# Mutating a nanobody against cytochrome c oxidase assembly factor 6

The target is cytochrome c oxidase assembly factor 6 from Pneumocystis.

Target sequence: MISIVNIPPTKSQRERCWEARDIFFQCLDKHSIVNPMTQIEKIHSLCSSEEENFRNNCAKSWIEYFKKKRVIDFQKGFYEKLK

Starting nanobody, numbered sequentially along the chain: DVQLVESGGGLVQAGGSLRVSCAASGRTFGIYHMGWFRQAPGKEREFVAAINWFNGNTYYADSVKGRFTISRDSAKNTVYLQMNSLKPEDTAVYYCAALDYRPGGPYDDEKSYKYWGQGTQVTVSS

Here is the predicted structure of the unmutated complex.
């Protein structure tokens, strides 16, 4: 029993983008992919549907921002452990 | 360069709880995930749980979801596995492992993990 769920009127475009980002980044975490801007072939092999969902639900500028932030956040984790 | 030391194993009755710990030392700054695996006698080692070392996201094998909780204490470089509602089939040697992001790999594949502890025995009696 699978229902087709219409996107609720209360769900904003921003929330859909953030959900798609989280699903994509969870796939990256699964496969230990830190930098999505340099591991393109791995992503196409392992996370292609999640990447497409992310691309379809977020503006391109937000996609670029979130990918860069992921790398920055990873580097902050290294920096804090060095202290 | 990373040393992992498990502790907290023991004998517990079915339905009981037990917490195992894994202390990490050495060059830990490349670690992307910490994970727990287990091996029962005569069986292949299987994935139990993983935690992303820098953002804290957690992942579980279906067989332990809802019963086991992985967590970390970043101040102590220690990862915990809280095991509740234990069953005889949870009896195994539990291994702590660390996944370096280089070369990386899936967090639920033991071949992805570069560093391993020596294991701690957990025995669940009926």
């Amino acid at each position: 029993m699978i229902s087709i769920v219409n996107i609720p009127p209360t769900k904003s475009q921003r929330e859909r983008c953030w959900e798609a980002r989280d699903i994509f980044f969870q796939c990256l975490d699964k496969h230990s992919i830190v930098n999505p801007m340099t591991q393109i072939e791995k992503i196409h092999s392992l996370c292609s549907s999640e990447e497409e969902n992310f691309r379809n639900n977020c503006a391109k500028s937000w996609i670029e921002y979130f990918k860069k932030k992921r790398v920055i956040d990873f580097q902050k984790g290294f920096y804090e452990k060095l202290k | 360069d990373v040393q992992l030391v498990e502790s907290g194993g023991g004998l517990v009755q079915a339905g009981g709880s037990l917490r195992v710990s894994c202390a990490a030392s050495g060059r830990t700054f490349g670690i992307y995930h910490m994970g727990w695996f287990r091996q029962a006698p005569g069986k292949e080692r299987e994935f139990v749980a993983a935690i992303n070392w820098f953002n804290g996201n957690t992942y579980y094998a279906d067989s332990v979801k809802g019963r086991f909780t992985i967590s970390r204490d970043s101040a102590k470089n220690t990862v915990y596995l809280q095991m509740n509602s234990l069953k005889p089939e949870d009896t195994a040697v539990y291994y702590c492992a660390a996944l370096d992001y280089r070369p990386g790999g899936p967090y639920d594949d033991e071949k992805s993990y570069k560093y391993w502890g020596q294991g701690t025995q957990v025995t669940v009696s009926s």

Every structure and binding outcome here comes from prediction, not from measurement.

## Y107G

The starting nanobody is our reference, the design a candidate has to beat. Its Y107, in CDR3, rests against target D29 and K30 and shares a backbone hydrogen bond with K30. Following Y107G, the binder is predicted to bind less tightly. It has no reliably modelled pose, so we cannot read its contacts. Glycine removes the ring and loosens the backbone, and either could be costly.

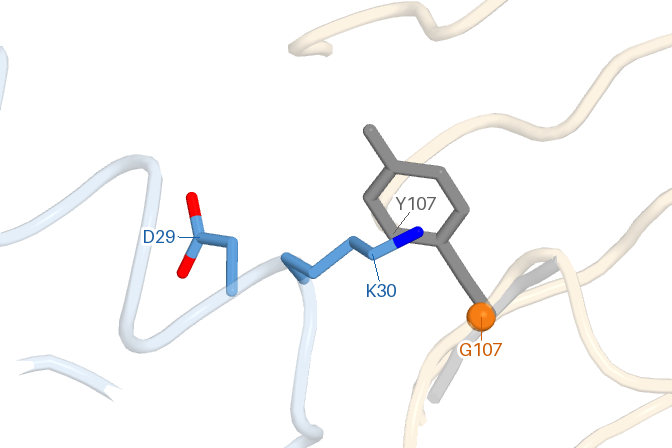
Y107G laid onto the reference pose near target D29 and K30, with the old side chain gray, the new residue orange and target residues blue. In every panel, a dashed line is a polar contact in that particular model; some don't hold up in repeat predictions, and the text doesn't count them.

## G104A

Binder G104, also in CDR3, only grazes target S32. G104A yields a binder expected to grip the target less firmly than the reference. Its placement is uncertain. The loop may need a bend that glycine allows, or may lack room for a methyl group.

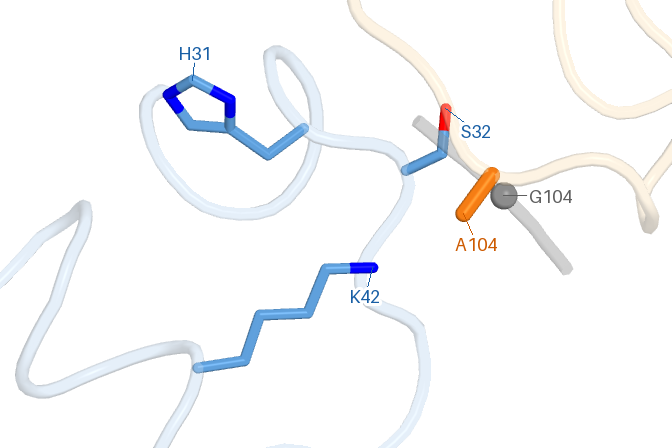
G104A with target H31, S32 and K42.

## F54L

In CDR2, binder F54 lies against target F74 and G77. All told, the F54L variant is computed to bind more weakly, and no dependable pose emerges. Leucine is still hydrophobic, which suggests that the size or flatness of the ring matters here.

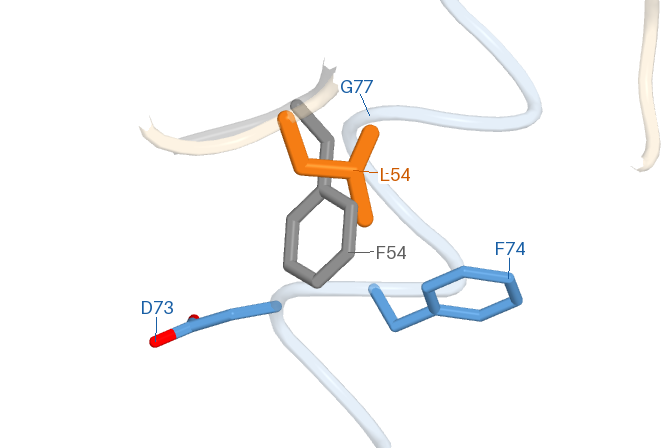
F54L with target D73, F74 and G77.

## W53D

Binder W53, in CDR2, leans on target K81. Following W53D, predicted binding is less tight than the reference's. Aspartate could in principle pair with lysine, but there is no trustworthy pose to support such a salt bridge. Trading a large nonpolar surface for a short, charged side chain may cost more than it returns.

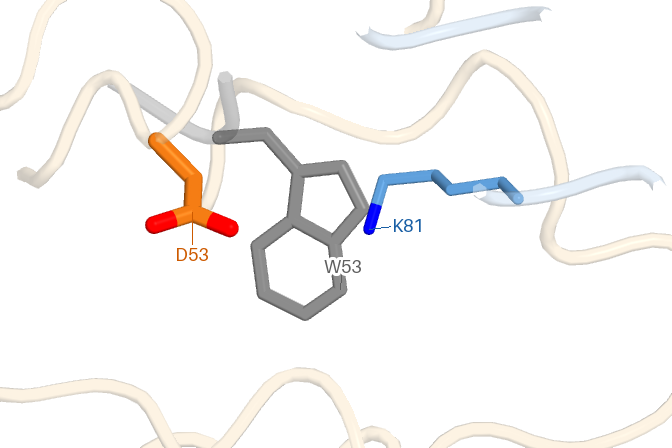
W53D laid onto the reference pose beside target K81.

## Y32F, H33W and P103E

In CDR1, binder Y32 hydrogen-bonds to target D29 and R70 and sits against target S32, V34 and F74. Binder H33 touches target D29 and hydrogen-bonds to its backbone, while P103 in CDR3 just brushes target K42. Together, Y32F, H33W and P103E yield a binder predicted to grip far more firmly. It becomes the reference.

Binder F32 gives up the hydroxyl's hydrogen bonds and nestles against target D29, S32, V34 and F74. W33 repeats histidine's contacts with a larger ring, and E103 finds no steady partner. Elsewhere, binder Y59 trades its hydrogen bond to target D29 for contact with target K30, binder D108 loses its salt bridge to that lysine, and binder R72 is no longer near the like charge of target K81. Better aromatic packing is a plausible explanation, but this candidate cannot divide the credit among its mutations.

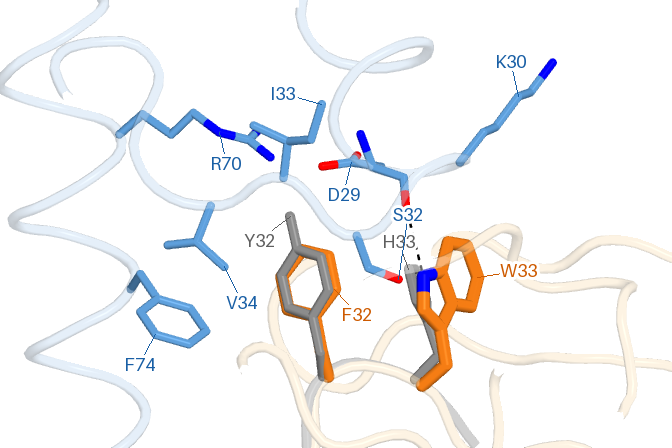
Y32F and H33W with target D29, K30, S32, I33, V34, R70 and F74.

## N55R

Binder N55, in CDR2, hydrogen-bonds to target D29. All told, the N55R variant binds more strongly in the prediction and is carried forward. The arginine lies along target D29 and forms a salt bridge with it, which apparently outweighs the nearby positive charge of target R70. Its neighbours gain too: binder F54 now reaches target R70, and binder N57 hydrogen-bonds to target D29.

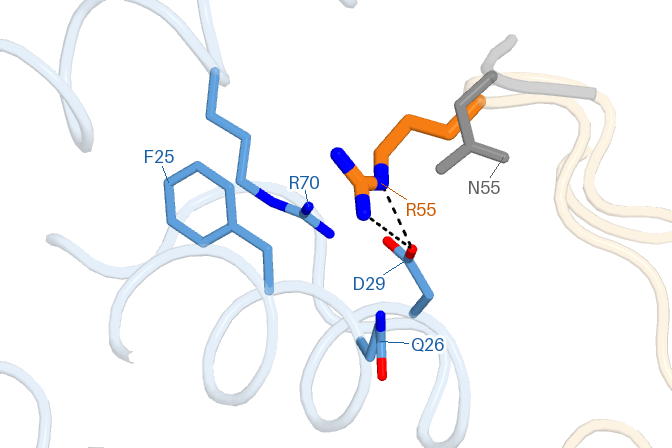
N55R with target F25, Q26, D29 and R70.

## F32Y

This mutation restores the hydroxyl on binder F32, whose ring contacts target D29, S32, V34 and F74. Following F32Y, the binder is expected to bind far less tightly. The hydrogen bonds to target D29 and R70 return, while binder F54 loses its contact with that arginine.

Notice that extra hydrogen bonds need not help. A hydroxyl must shed water to enter an interface, and this one may also disturb the packing around target R70.

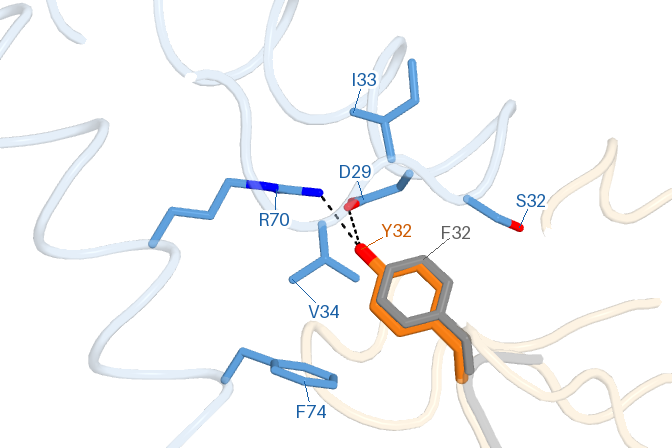
F32Y with target D29, S32, I33, V34, R70 and F74.

## W53L and R55N

In the reference, binder W53 only skims target K81, and binder R55 holds the salt bridge to target D29. W53L with R55N yields a binder modelled to grip much less firmly. Binder L53 makes a backbone hydrogen bond to target K81 and N55 hydrogen-bonds to target D29, but the salt bridge is gone, as is the bond from binder N57. This fits the earlier gain from arginine, though the leucine may share the blame.

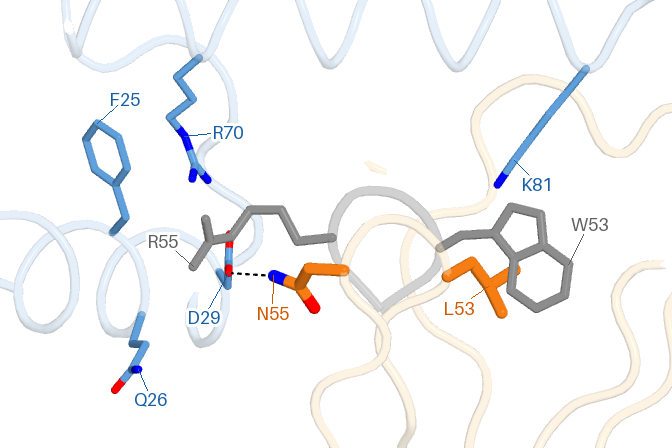
R55N and W53L with target F25, Q26, D29, R70 and K81.

## G104T, G105L and Y107L

In CDR3, G104 lightly touches target H31, S32 and K42, and G105 makes a backbone hydrogen bond to target S32. Binder Y107 holds target K30 through packing and a backbone bond. All told, the variant with G104T, G105L and Y107L is predicted to bind far more weakly. It settles into no convincing pose. Larger side chains in place of the glycines could distort the loop, but we cannot separate that from the loss of the tyrosine.

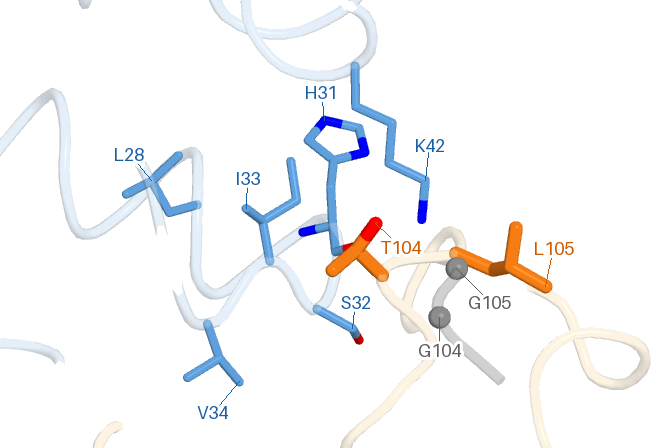
G104T and G105L laid onto the reference pose, with target L28, H31, S32, I33, V34 and K42.

## F29D, Y101L and G104E

Binder F29, in CDR1, meets target F78. In CDR3, Y101 covers target V34 and F74, and G104 grazes target H31, S32 and K42. Following F29D, Y101L and G104E, computed binding is far less tight, and the arrangement of the complex is unclear. Possible causes include a charge beside a hydrophobic patch, the loss of aromatic surface and a less flexible loop.

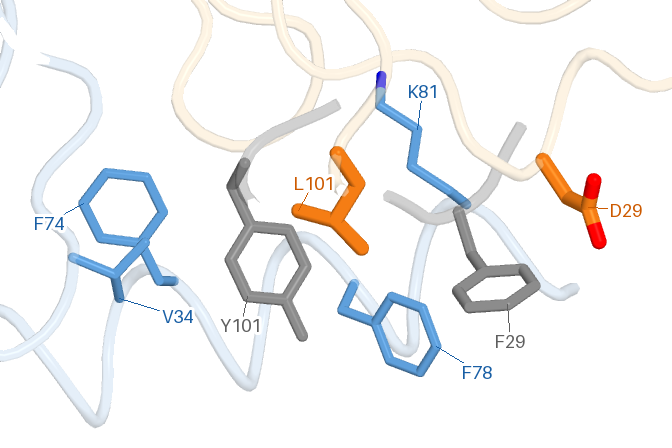
Y101L and F29D with target V34, F74, F78 and K81.

## R55Y

Binder R55 lies against target D29 and pairs with its charge. R55Y yields a binder whose predicted grip is far less firm than the reference's. No reliable pose is found. Tyrosine is neutral and cannot replace the salt bridge, and its rigid ring may fit poorly where a flexible arginine can bend.

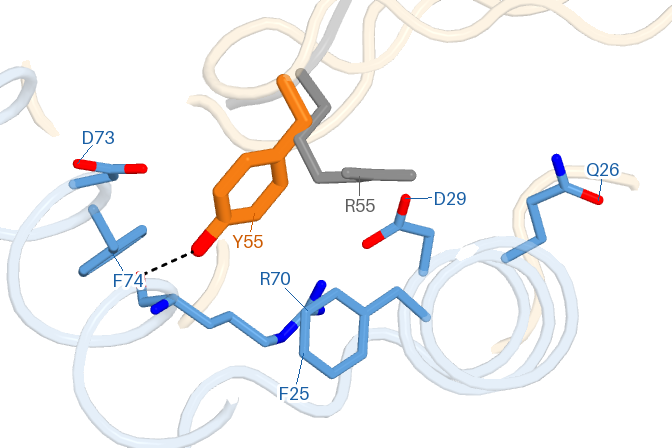
R55Y with target F25, Q26, D29, R70, D73 and F74.

## Y107L

Binder Y107, which rests on target K30 and bonds to its backbone, now changes to leucine on its own. All told, the Y107L variant is expected to bind far more weakly, and it cannot be placed with confidence. Leucine keeps the backbone groups and some hydrophobic bulk, so the position seems to need something more particular to tyrosine.

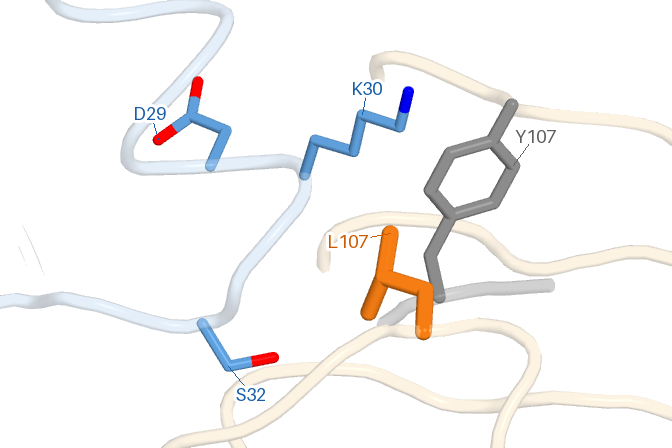
Y107L with target D29, K30 and S32.

## N57H

Binder N57, in CDR2, hydrogen-bonds to target D29. Following N57H, the binder is predicted to bind about as tightly as the reference, which stays unchanged. The histidine hardly reaches target D29, and binder R55 loses its packing there, while binder G105 gains a backbone hydrogen bond with target H31. Either these shifts cancel or the asparagine's bond contributes little.

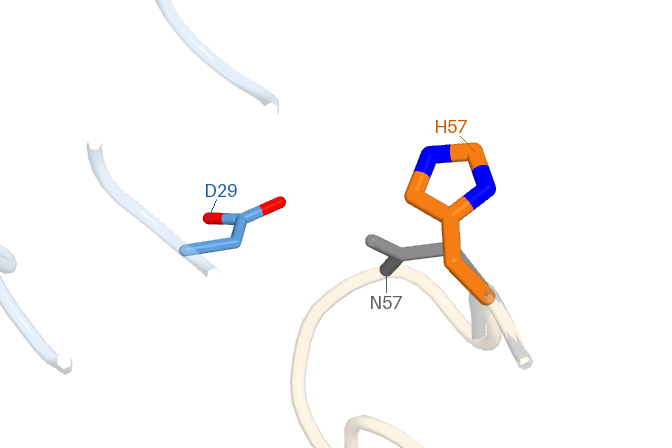
N57H with target D29.

## F54I and G105D

Binder F54 sits against target R70, D73 and F74, and binder G105 makes its backbone hydrogen bond to target S32. F54I with G105D yields a binder computed to grip far less firmly, with no dependable pose. Losing the ring echoes F54L, but aspartate could also strain the CDR3 loop, so neither mutation can be singled out.

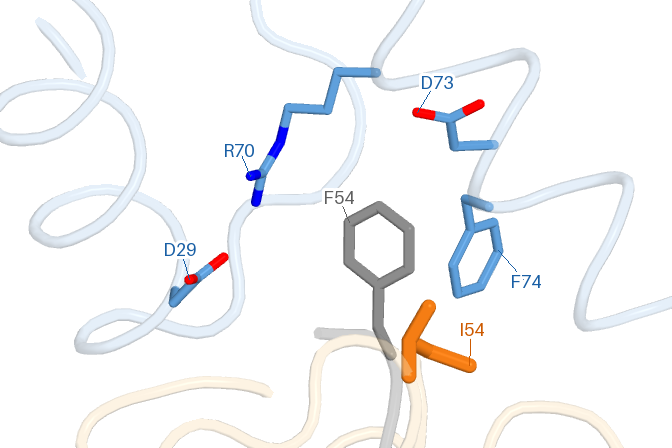
F54I laid onto the reference pose, with target D29, R70, D73 and F74.

## Y101L

Binder Y101 covers the hydrophobic target residues V34 and F74. All told, the Y101L variant binds far more weakly in the prediction. Leucine still touches both and adds target S32, while binder F32 loses contact with target D29. Reaching the same residues does not guarantee the same fit: a flat ring probably fills this space better and may help position binder F32.

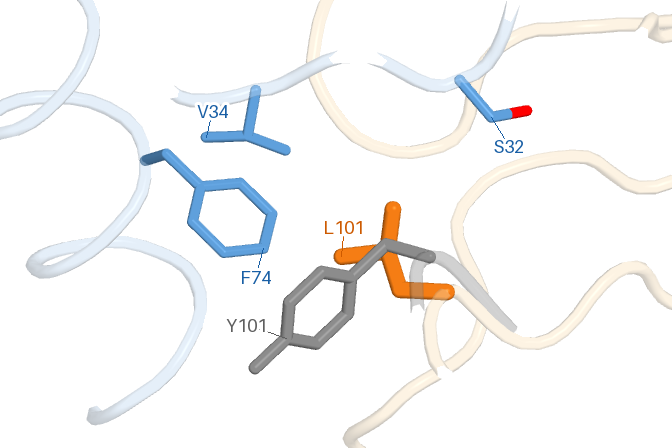
Y101L with target S32, V34 and F74.

## F29A

The ring of binder F29 rests against target F78. Following F29A, the binder is predicted to bind more tightly, and it becomes the reference. Despite its size, alanine contacts target F78, K81 and L82, and binder Y101 now reaches F78 too. The likely reading is that removing bulk lets CDR1 settle closer to this target helix.

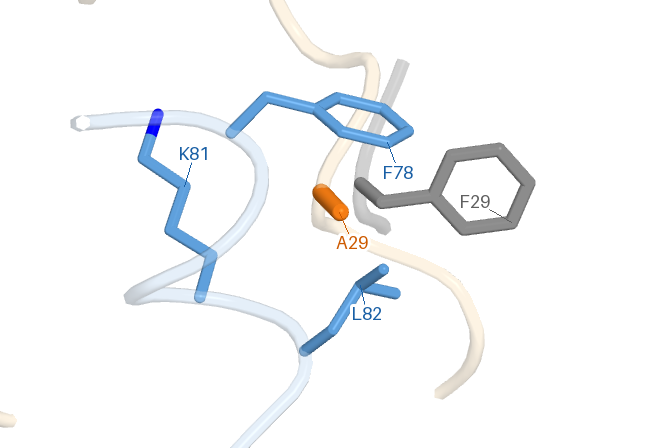
F29A with target F78, K81 and L82.

## F54M, Y59H and Y101H

In CDR2, F54 contacts target R70, D73 and F74, and Y59 contacts target K30. Binder Y101 spans target V34, F74 and F78. Together, F54M, Y59H and Y101H yield a binder expected to grip much less firmly. Its pose is too uncertain to interpret. Methionine has no ring and histidine is smaller and more polar than tyrosine, so packing may suffer at any of these sites.

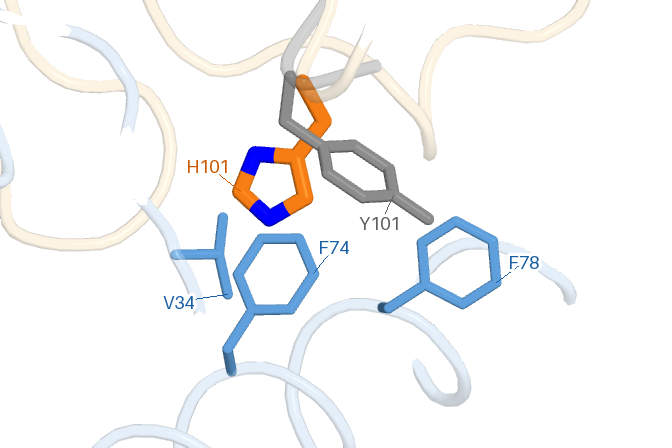
Y101H laid onto the reference pose, with target V34, F74 and F78.

## Y107Q

Binder Y107 still lies against target K30 and shares a backbone hydrogen bond with it. All told, the Y107Q variant is modelled to bind far more weakly. Glutamine keeps both interactions, so the contacts do not explain the loss. Since glycine and leucine also fare poorly here, tyrosine may help hold CDR3 in shape.

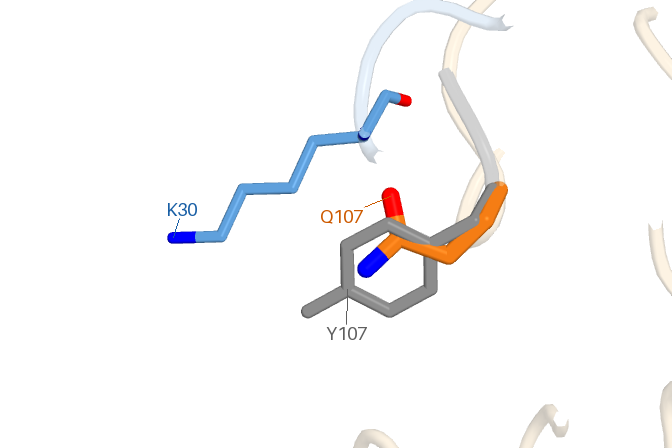
Y107Q with target K30.

## W53Y and Y101F

Binder W53 only brushes target K81, whereas binder Y101 sits on target V34, F74 and F78. Following W53Y and Y101F, predicted binding is tighter, and both mutations are kept. Each new ring makes the same contacts as the old one, and binder R55 stops packing against target D29 but keeps the salt bridge. These contacts offer no clear reason for the gain. Removing a hydroxyl from a hydrophobic patch could help, but so could the smaller ring at binder position 53.

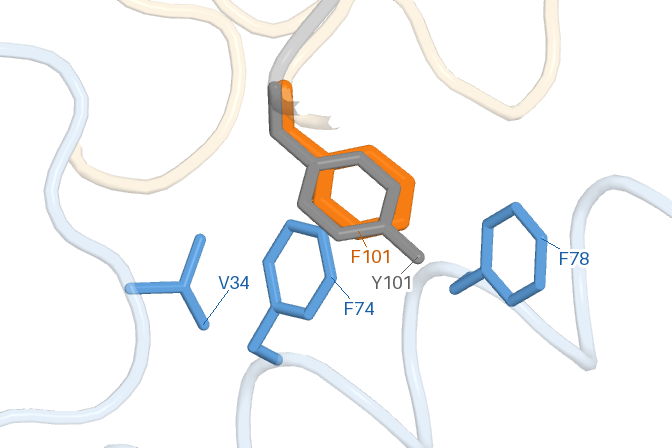
Y101F with target V34, F74 and F78.

## The resulting design and what the target wants

The best design overall carries F29A, Y32F, H33W, W53Y, N55R, Y101F and P103E. Its interface is confidently modelled, and it is predicted to bind far more strongly than the starting nanobody.

Final sequence: DVQLVESGGGLVQAGGSLRVSCAASGRTAGIFWMGWFRQAPGKEREFVAAINYFRGNTYYADSVKGRFTISRDSAKNTVYLQMNSLKPEDTAVYYCAALDFREGGPYDDEKSYKYWGQGTQVTVSS

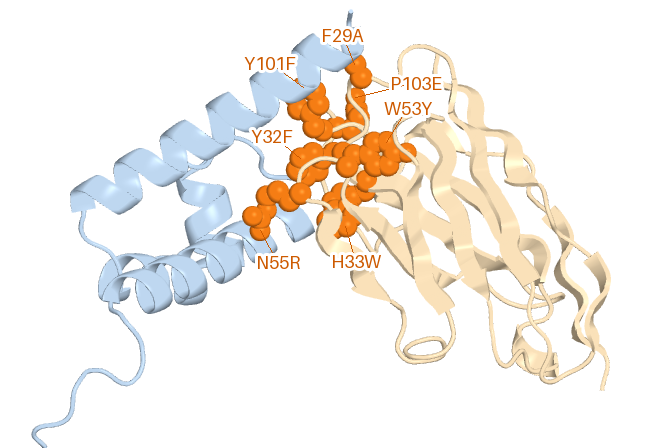
The whole final complex, with the target pale blue, the binder pale orange and side chains that differ from the start as orange spheres.

The predictions favor aromatic rings over the hydrophobic surface formed by target V34, F74 and F78. Binder position 32 does much better with phenylalanine than tyrosine, position 54 prefers phenylalanine to leucine, and position 101 accepts phenylalanine or tyrosine. At binder position 29, a small alanine suits the helix bearing target F78, K81 and L82.

Around target D29, the favored partner is a salt-bridging arginine at binder position 55. Binder W33 hydrogen-bonds to the backbone of target D29 and to target S32, although H33W, like P103E, W53Y and Y101F, is never tested alone. Binder position 57 tolerates either asparagine or histidine. Along target K30 to S32, the predictions favor keeping binder G104, G105 and Y107, with the caveat that G105 changes only alongside other residues.

The changes to avoid, by these predictions, are replacing the interface rings at binder positions 54, 101 and 107 with nonaromatic residues, enlarging the CDR3 glycines, putting aspartate at 53, removing the positive charge at 55 and restoring the hydroxyl at 32 for the sake of its hydrogen bonds.